Side-chain substitutions in a minibinder against a WXG100 family protein

The target is a WXG100 family type VII secretion target from Actinomycetes.

Target sequence: MADGQFDIKPWELQGEGREFESISNDFARASMALSSGLEALGEPWGDDQIGEYFGTVYTGARDGIIESMDHLSEQIGKIGDGLQQMADAVSRTDEQLSAGLDQVY

Starting binder sequence: SEDERTLRRFEEIAAKNAKLRKQLNKALADGDESAQLKVVAEMVKALVGLATGQLDSEGKKDTVRTLANNPVAAAERAVAAL

The predicted pose of the binder on its target:
Amino acid sequence: MADGQFDIKPWELQGEGREFESISNDFARASMALSSGLEALGEPWGDDQIGEYFGTVYTGARDGIIESMDHLSEQIGKIGDGLQQMADAVSRTDEQLSAGLDQVY
Amino acid sequence: SEDERTLRRFEEIAAKNAKLRKQLNKALADGDESAQLKVVAEMVKALVGLATGQLDSEGKKDTVRTLANNPVAAAERAVAAL
Repeated sequence: MADGQFDIKPWELQGEGREFESISNDFARASMALSSGLEALGEPWGDDQIGEYFGTVYTGARDGIIESMDHLSEQIGKIGDGLQQMADAVSRTDEQLSAGLDQVY
Repeated sequence: SEDERTLRRFEEIAAKNAKLRKQLNKALADGDESAQLKVVAEMVKALVGLATGQLDSEGKKDTVRTLANNPVAAAERAVAAL
């Protein structure tokens, strides 16, 4: 830690950005798989009074979870996008510095 | 009776899920993505409890448990990355 001071490198930001994008995609696929899989099970609890009560509560919980997963997938994707934009900005700074050195040299 | 025990267990899990939803709303208001992910993982687990309690075969219960594995793993991976 005391000797671990590092400059930010574009490929490290790109790598982290791709990792968050991969996680975002996994979360979105998990959300779709969960939604589709639960829909395919249908309503196994029947249509009697207990089954109707269960179905109402279960559907509310299911829909809320799917909405929350979709929101989180989007937020994580935005983190990945932000890291990619930082990588681009660092690369432009390095390019400008290199061009200045070429002019002097 | 068995029906009363089943309904009581269901209501306990439903109450837990409602409590988790309040925690999620607080994490959303705070802008705390790590807390949001942790709560969603727990909500998926609670959803499995609600579903398996009413399913009539171990095959269907295993299907629901399997469906929950990827969302929970993705949430845990995301928390570790943050």

Every structure and binding effect described here is a computed prediction, and nothing has been measured.

Round 1 makes the substitutions p.Glu11Leu/p.Ala75Tyr in helices 1 and 3 of the starting binder, which serves as the reference until a variant beats it. The pair is expected to hurt. In the reference, binder Glu11 only grazes target Tyr53, while binder Ala75 rests against target Phe27. The variant has no reliably modelled position on the target, so its contacts are unknown. A tyrosine ring may not fit where a methyl group does, but either substitution could be responsible.

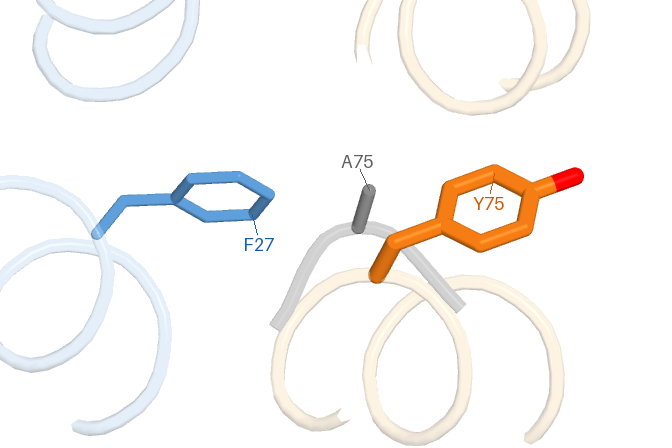
The p.Ala75Tyr site beside target Phe27, with the old side chain in gray, the new one in orange and the target in blue. In every panel, a dashed line is a polar contact in that particular model; the text follows the consensus of the predictions, so the two can differ.

Round 2 tries p.Glu33Asp in helix 2, which is also expected to hurt. Binder Glu33 just reaches target Gln75, and with aspartate the binder cannot be placed with confidence. The substitution keeps the negative charge and removes only a methylene, and such a faint original contact does little to explain the result.

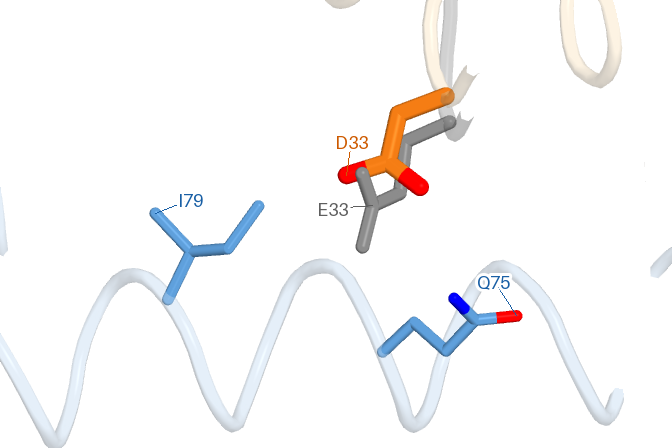
The p.Glu33Asp site with target Gln75 and Ile79.

In round 3, p.Leu50Phe in helix 2 is expected to make little difference. Binder Leu50 sits against target Phe54, and phenylalanine keeps that contact while extending to target Tyr58. This aromatic patch appears to accept either hydrophobic side chain, with no evident reward for the larger one, so the reference keeps leucine.

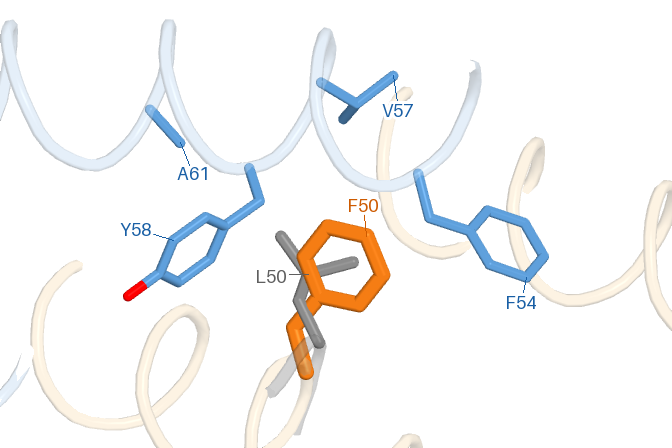
The p.Leu50Phe substitution among target Phe54, Val57, Tyr58 and Ala61.

Round 4 brings p.Leu24Thr to helix 1, and the expectation is that it hurts. Binder Leu24 only brushes target Ser68, yet the threonine variant yields no dependable complex. Threonine is smaller, more polar and less comfortable in a helix, so the cost may lie in the binder's own fold.

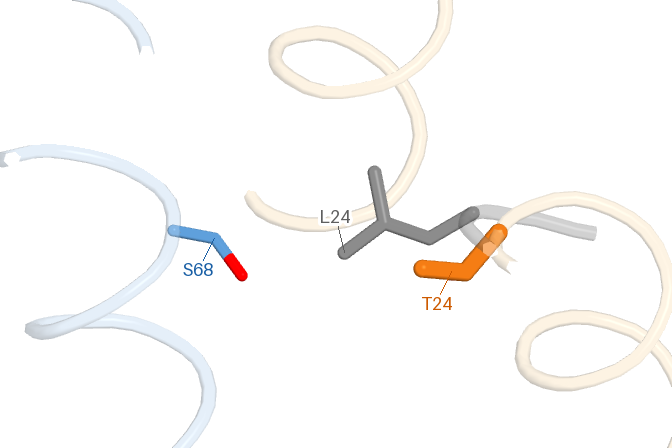
The p.Leu24Thr variant laid onto the reference pose, near target Ser68.

With p.Gln36Leu in helix 2, round 5 is expected to hurt binding. Binder Gln36 lies against target Leu72. Pairing one leucine with another sounds reasonable, but the variant's placement is too uncertain to show whether they meet. Glutamine may suit this spot because its carbon stem can touch the target while its amide stays in water.

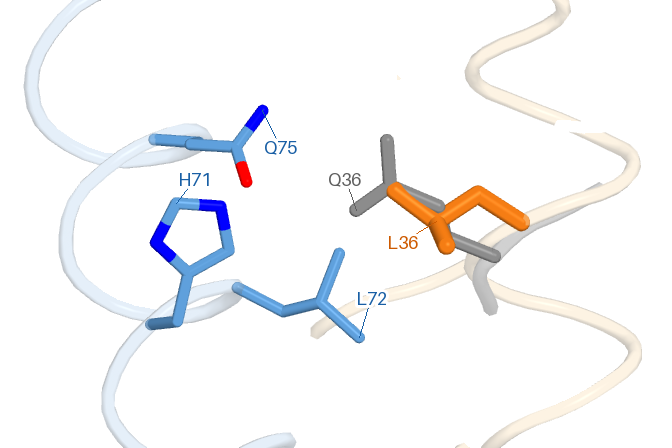
The p.Gln36Leu variant laid onto the reference pose, with target His71, Leu72 and Gln75.

Round 6 combines p.Thr63Val/p.Ala75Trp in helix 3, and together they are expected to hurt. Binder Thr63 has no consistent partner on the target, and binder Ala75 meets target Phe27. No trustworthy arrangement emerges for the variant. As in round 1, a large ring at position 75 could cause crowding, although the accompanying substitution again prevents a firm assignment.

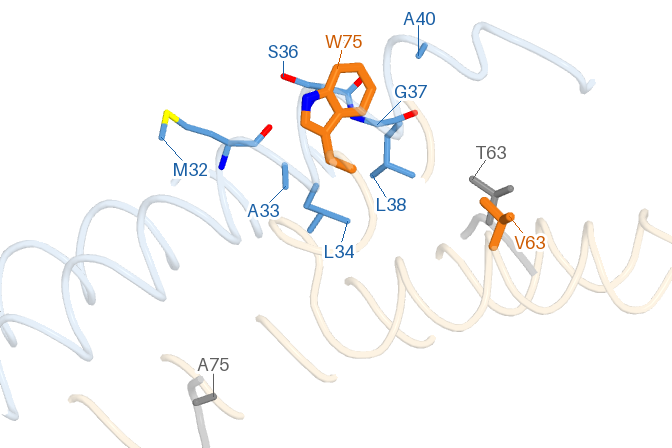
The p.Thr63Val/p.Ala75Trp variant laid onto the reference pose, with target residues including Ala33, Leu34, Gly37 and Leu38.

The substitution in round 7, p.Met43Phe in helix 2, is expected to hurt. Binder Met43 nestles against target Ile65, whereas the phenylalanine variant has no clear binding position. A flexible methionine can bend around a branched neighbor, and a rigid ring is probably harder to accommodate. The starting design remains the reference.

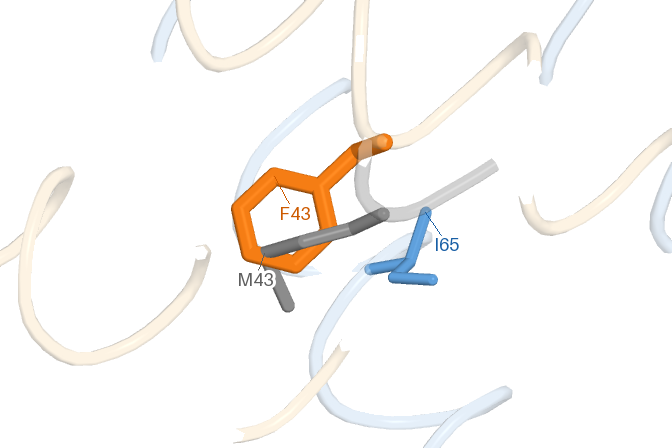
The p.Met43Phe site next to target Ile65.

Round 8 pairs p.Ala51Val/p.Thr63Ser, in helices 2 and 3, and is expected to help a great deal. Binder Ala51 makes only glancing contact with target Phe54 and Tyr58. Valine settles against target Tyr58, and the neighboring binder Leu50 now meets that ring too. Neither threonine nor serine at binder position 63 holds a steady contact. Better filling of the space beside the tyrosine is the likeliest explanation, though neither substitution is tested alone. Both are carried into the new reference.

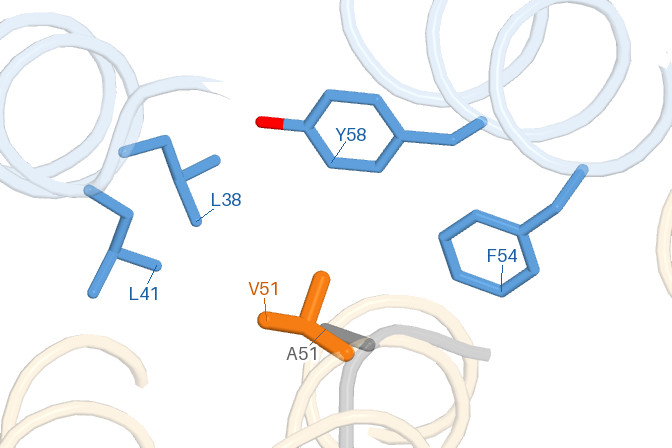
The p.Ala51Val substitution with target Leu38, Leu41, Phe54 and Tyr58.

For round 9, p.Leu82Ile at the binder's C-terminus, the expected effect is neutral. Both isomers lean on target Phe20, which suggests that branching matters little here. Elsewhere, binder Arg21 gains a hydrogen bond to the backbone of target Gly60, without an overall benefit. Leucine stays.

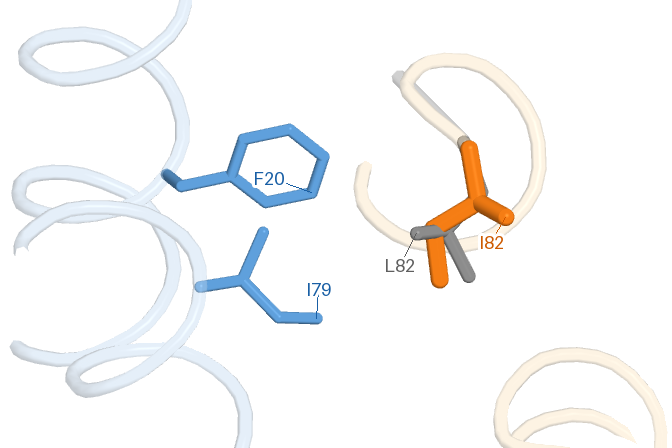
The p.Leu82Ile site with target Phe20 and Ile79.

Round 10 shortens a helix 2 side chain with p.Gln54Asn, a change expected to hurt. Binder Gln54 spans target Trp45 and Phe54, while asparagine reaches only the phenylalanine. Since the amide is retained, the extra length needed to meet the tryptophan seems to be what counts. The reference is unchanged.

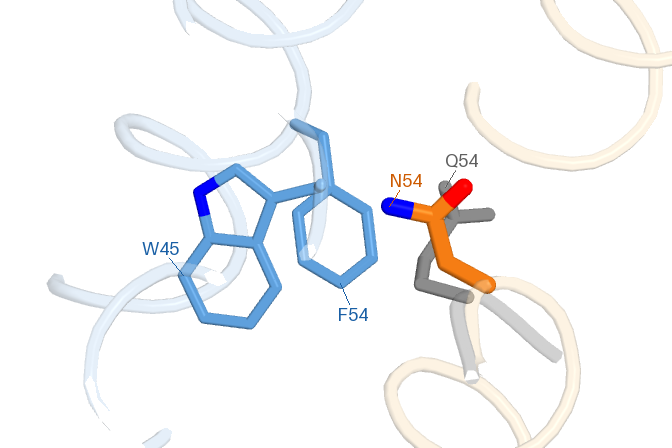
The p.Gln54Asn substitution beside target Trp45 and Phe54.

In round 11, p.Glu33Thr/p.Val44Asp in helix 2 is expected to hurt badly. At binder position 33, a light touch on target Gln75 becomes a light touch on Leu72 and Gln75. Binder Val44 skims target Leu34, Ile65 and Met69, and aspartate still skims the leucine and isoleucine. Helix 3 also suffers, as binder Leu67 loses target Leu34 and Leu38, and binder Ala75 loses target Phe27. A carboxylate among hydrophobic residues gives up water with nothing to compensate, which makes Asp44 the main suspect. However, round 2 shows that position 33 can be sensitive too. Neither substitution is kept.

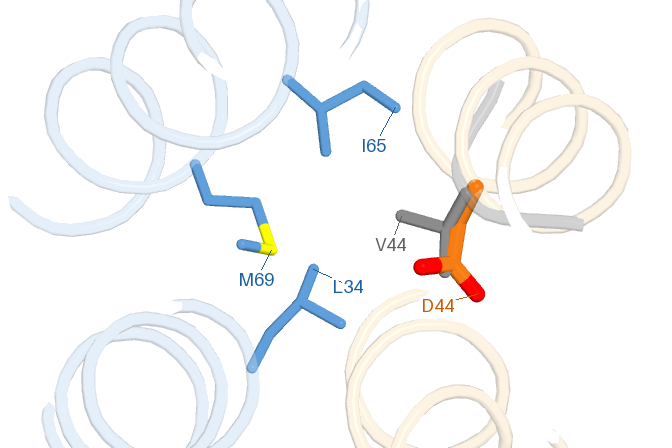
The p.Val44Asp site with target Leu34, Ile65 and Met69.

Round 12 puts p.Pro71Trp/p.Ala75Ile into helix 3, where the combination is expected to hurt. Binder Pro71 fits against target Ala30, Leu34 and Met69. Tryptophan keeps these partners and adds target Phe27 and Ser31, with a hydrogen bond to the serine. Binder Ile75 meets target Phe27 just as alanine does.

The surroundings shift, however. Binder Leu47 and Val51 gain target Ala61 and Leu41, respectively, but binder Leu37 loses target Phe27, and binder Leu67 trades target Gly37 and Leu38 for Ala33. The added bulk may win its contacts at the expense of a better existing fit. The pair is dropped.

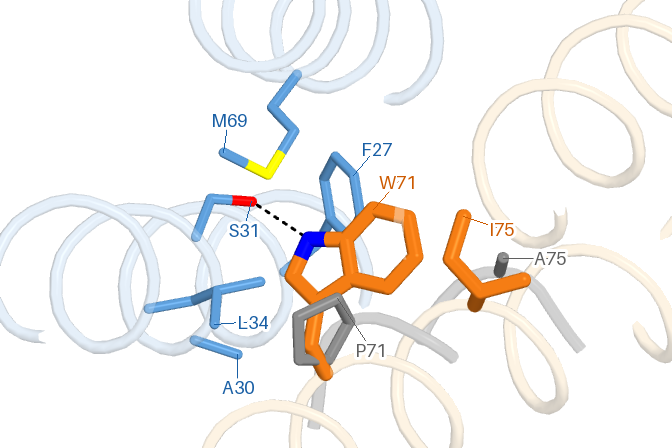
The p.Pro71Trp/p.Ala75Ile sites with target Phe27, Ala30, Ser31, Leu34 and Met69.

Round 13 tests p.Ile13Phe in helix 1, and this is expected to help. Binder Ile13 has no lasting contact with the target, whereas phenylalanine reaches target Val57 and Ala61. Binder Val44 also closes on target Leu34, although binder Ala14 loses target Val57 and binder Leu50 loses target Tyr58. The longer ring plausibly covers a surface of small hydrophobic side chains that isoleucine cannot reach. Phe13 joins the reference.

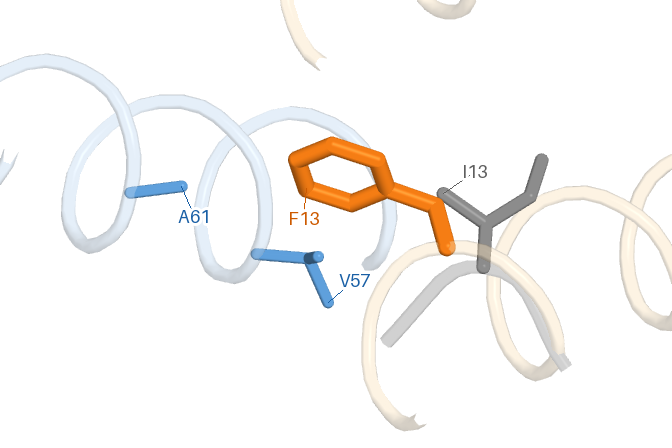
The p.Ile13Phe substitution next to target Val57 and Ala61.

One helical turn away, round 14 makes p.Phe10Thr, which is expected to help. Binder Phe10 contacts target Ile50, Tyr53 and Phe54, and threonine keeps the aromatic partners while exchanging target Ile50 for Val57. Binder Thr6 now meets target Ile50, and binder Glu11 lies against target Tyr53. The smaller side chain may let helix 1 seat more evenly. The predicted gain comes despite binder Asp3 approaching the like-charged target Asp48, and binder Leu67 losing target Leu34. This variant becomes the reference.

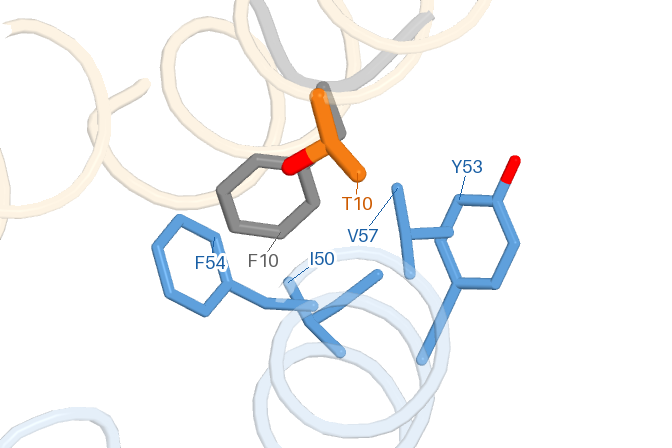
The p.Phe10Thr site with target Ile50, Tyr53, Phe54 and Val57.

From p.Ala78Tyr in helix 3, round 15, no real change is expected. Binder Ala78 scarcely reaches target Ile23 and Ile76, while tyrosine presses against target Phe20 and Ile76. Binder Thr6, Glu33 and Leu55 pick up target Phe54, Ile79 and Leu41, respectively, but binder Val40 loses target Leu72 and binder Pro71 loses target Leu34. The gains and losses may simply cancel, and alanine is retained.

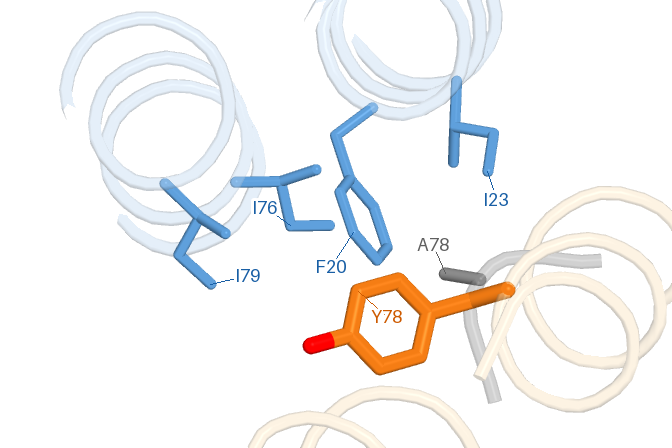
The p.Ala78Tyr substitution among target Phe20, Ile23, Ile76 and Ile79.

Round 16 trims the C-terminal residue with p.Leu82Val and is expected neither to help nor to hurt. Like leucine, valine rests on target Phe20. Together with round 9, this suggests that several aliphatic shapes serve equally well at the end of the chain. The reference keeps Leu82.

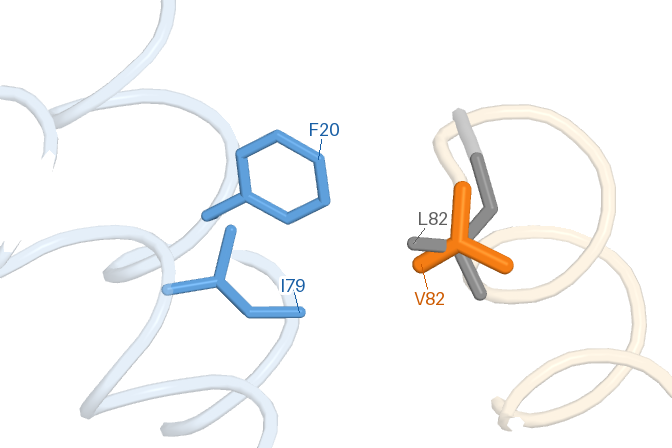
The p.Leu82Val site with target Phe20 and Ile79.

Round 17 applies p.Phe13Leu/p.Asn17Leu to helix 1, and the pair is expected to hurt. Binder position 13 keeps target Val57 but switches from target Ala61 to Tyr58. Binder Asn17 only grazes target Ala61 and Ile65, whereas leucine sits against that alanine. Meanwhile, binder Arg21 loses its hydrogen bonds to target Ser68 and the backbone of target Gly64, and binder Leu50 loses target Phe54. Those losses may outweigh the new hydrophobic contacts, though the effects of the two substitutions cannot be separated. Neither is carried forward.

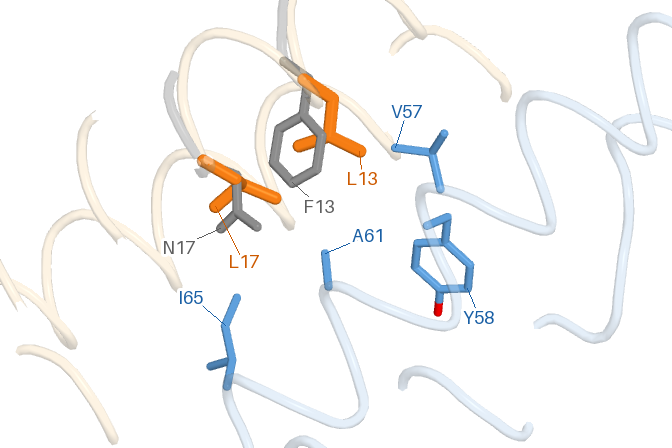
The p.Phe13Leu/p.Asn17Leu sites with target Val57, Tyr58, Ala61 and Ile65.

The best design overall is the round 14 variant, which carries p.Phe10Thr/p.Ile13Phe/p.Ala51Val/p.Thr63Ser. It is predicted to bind far better than the starting design, and its interface is modelled with confidence.

Final binder sequence: SEDERTLRRTEEFAAKNAKLRKQLNKALADGDESAQLKVVAEMVKALVGLVTGQLDSEGKKDSVRTLANNPVAAAERAVAAL

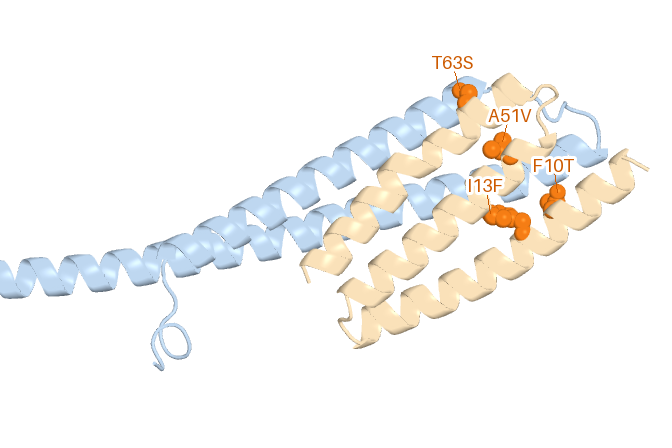
The whole final complex, with the target in pale blue, the binder in pale orange and side chains that differ from the start as orange spheres.

Against this target, the predictions favor a broad, mostly hydrophobic face with carefully sized side chains. Binder helix 2 supplies much of it. Its Leu47, Leu50 and Val51 gather around target Tyr58, and its Gln54 is long enough to reach target Trp45. Binder Met43 and Val44 cover target Ile65 and Leu34, while binder Gln36, Leu37 and Val40 surround target Leu72. The largest predicted gain comes with valine at binder position 51, accompanied by serine at 63.

On helix 1, the predictions favor a small threonine at position 10 and an aromatic ring at 13, with binder Arg21 hydrogen bonding to target Gly64 and Ser68. On helix 3, binder Val64, Leu67, Pro71 and Ala74 continue the hydrophobic face, and binder Arg77 forms salt bridges with target Glu19 and Asp26, although neither arginine is tested by substitution. Binder position 82 accepts leucine, isoleucine or valine against target Phe20, and positions 50 and 78 tolerate a ring without benefit.

The predictions disfavor shortening binder Glu33 or Gln54, and placing threonine at 24, leucine at 36 or phenylalanine at 43. On the weaker evidence of paired substitutions, they also argue against a negative charge at binder position 44, added bulk at 71 and 75, and leucines at both 13 and 17.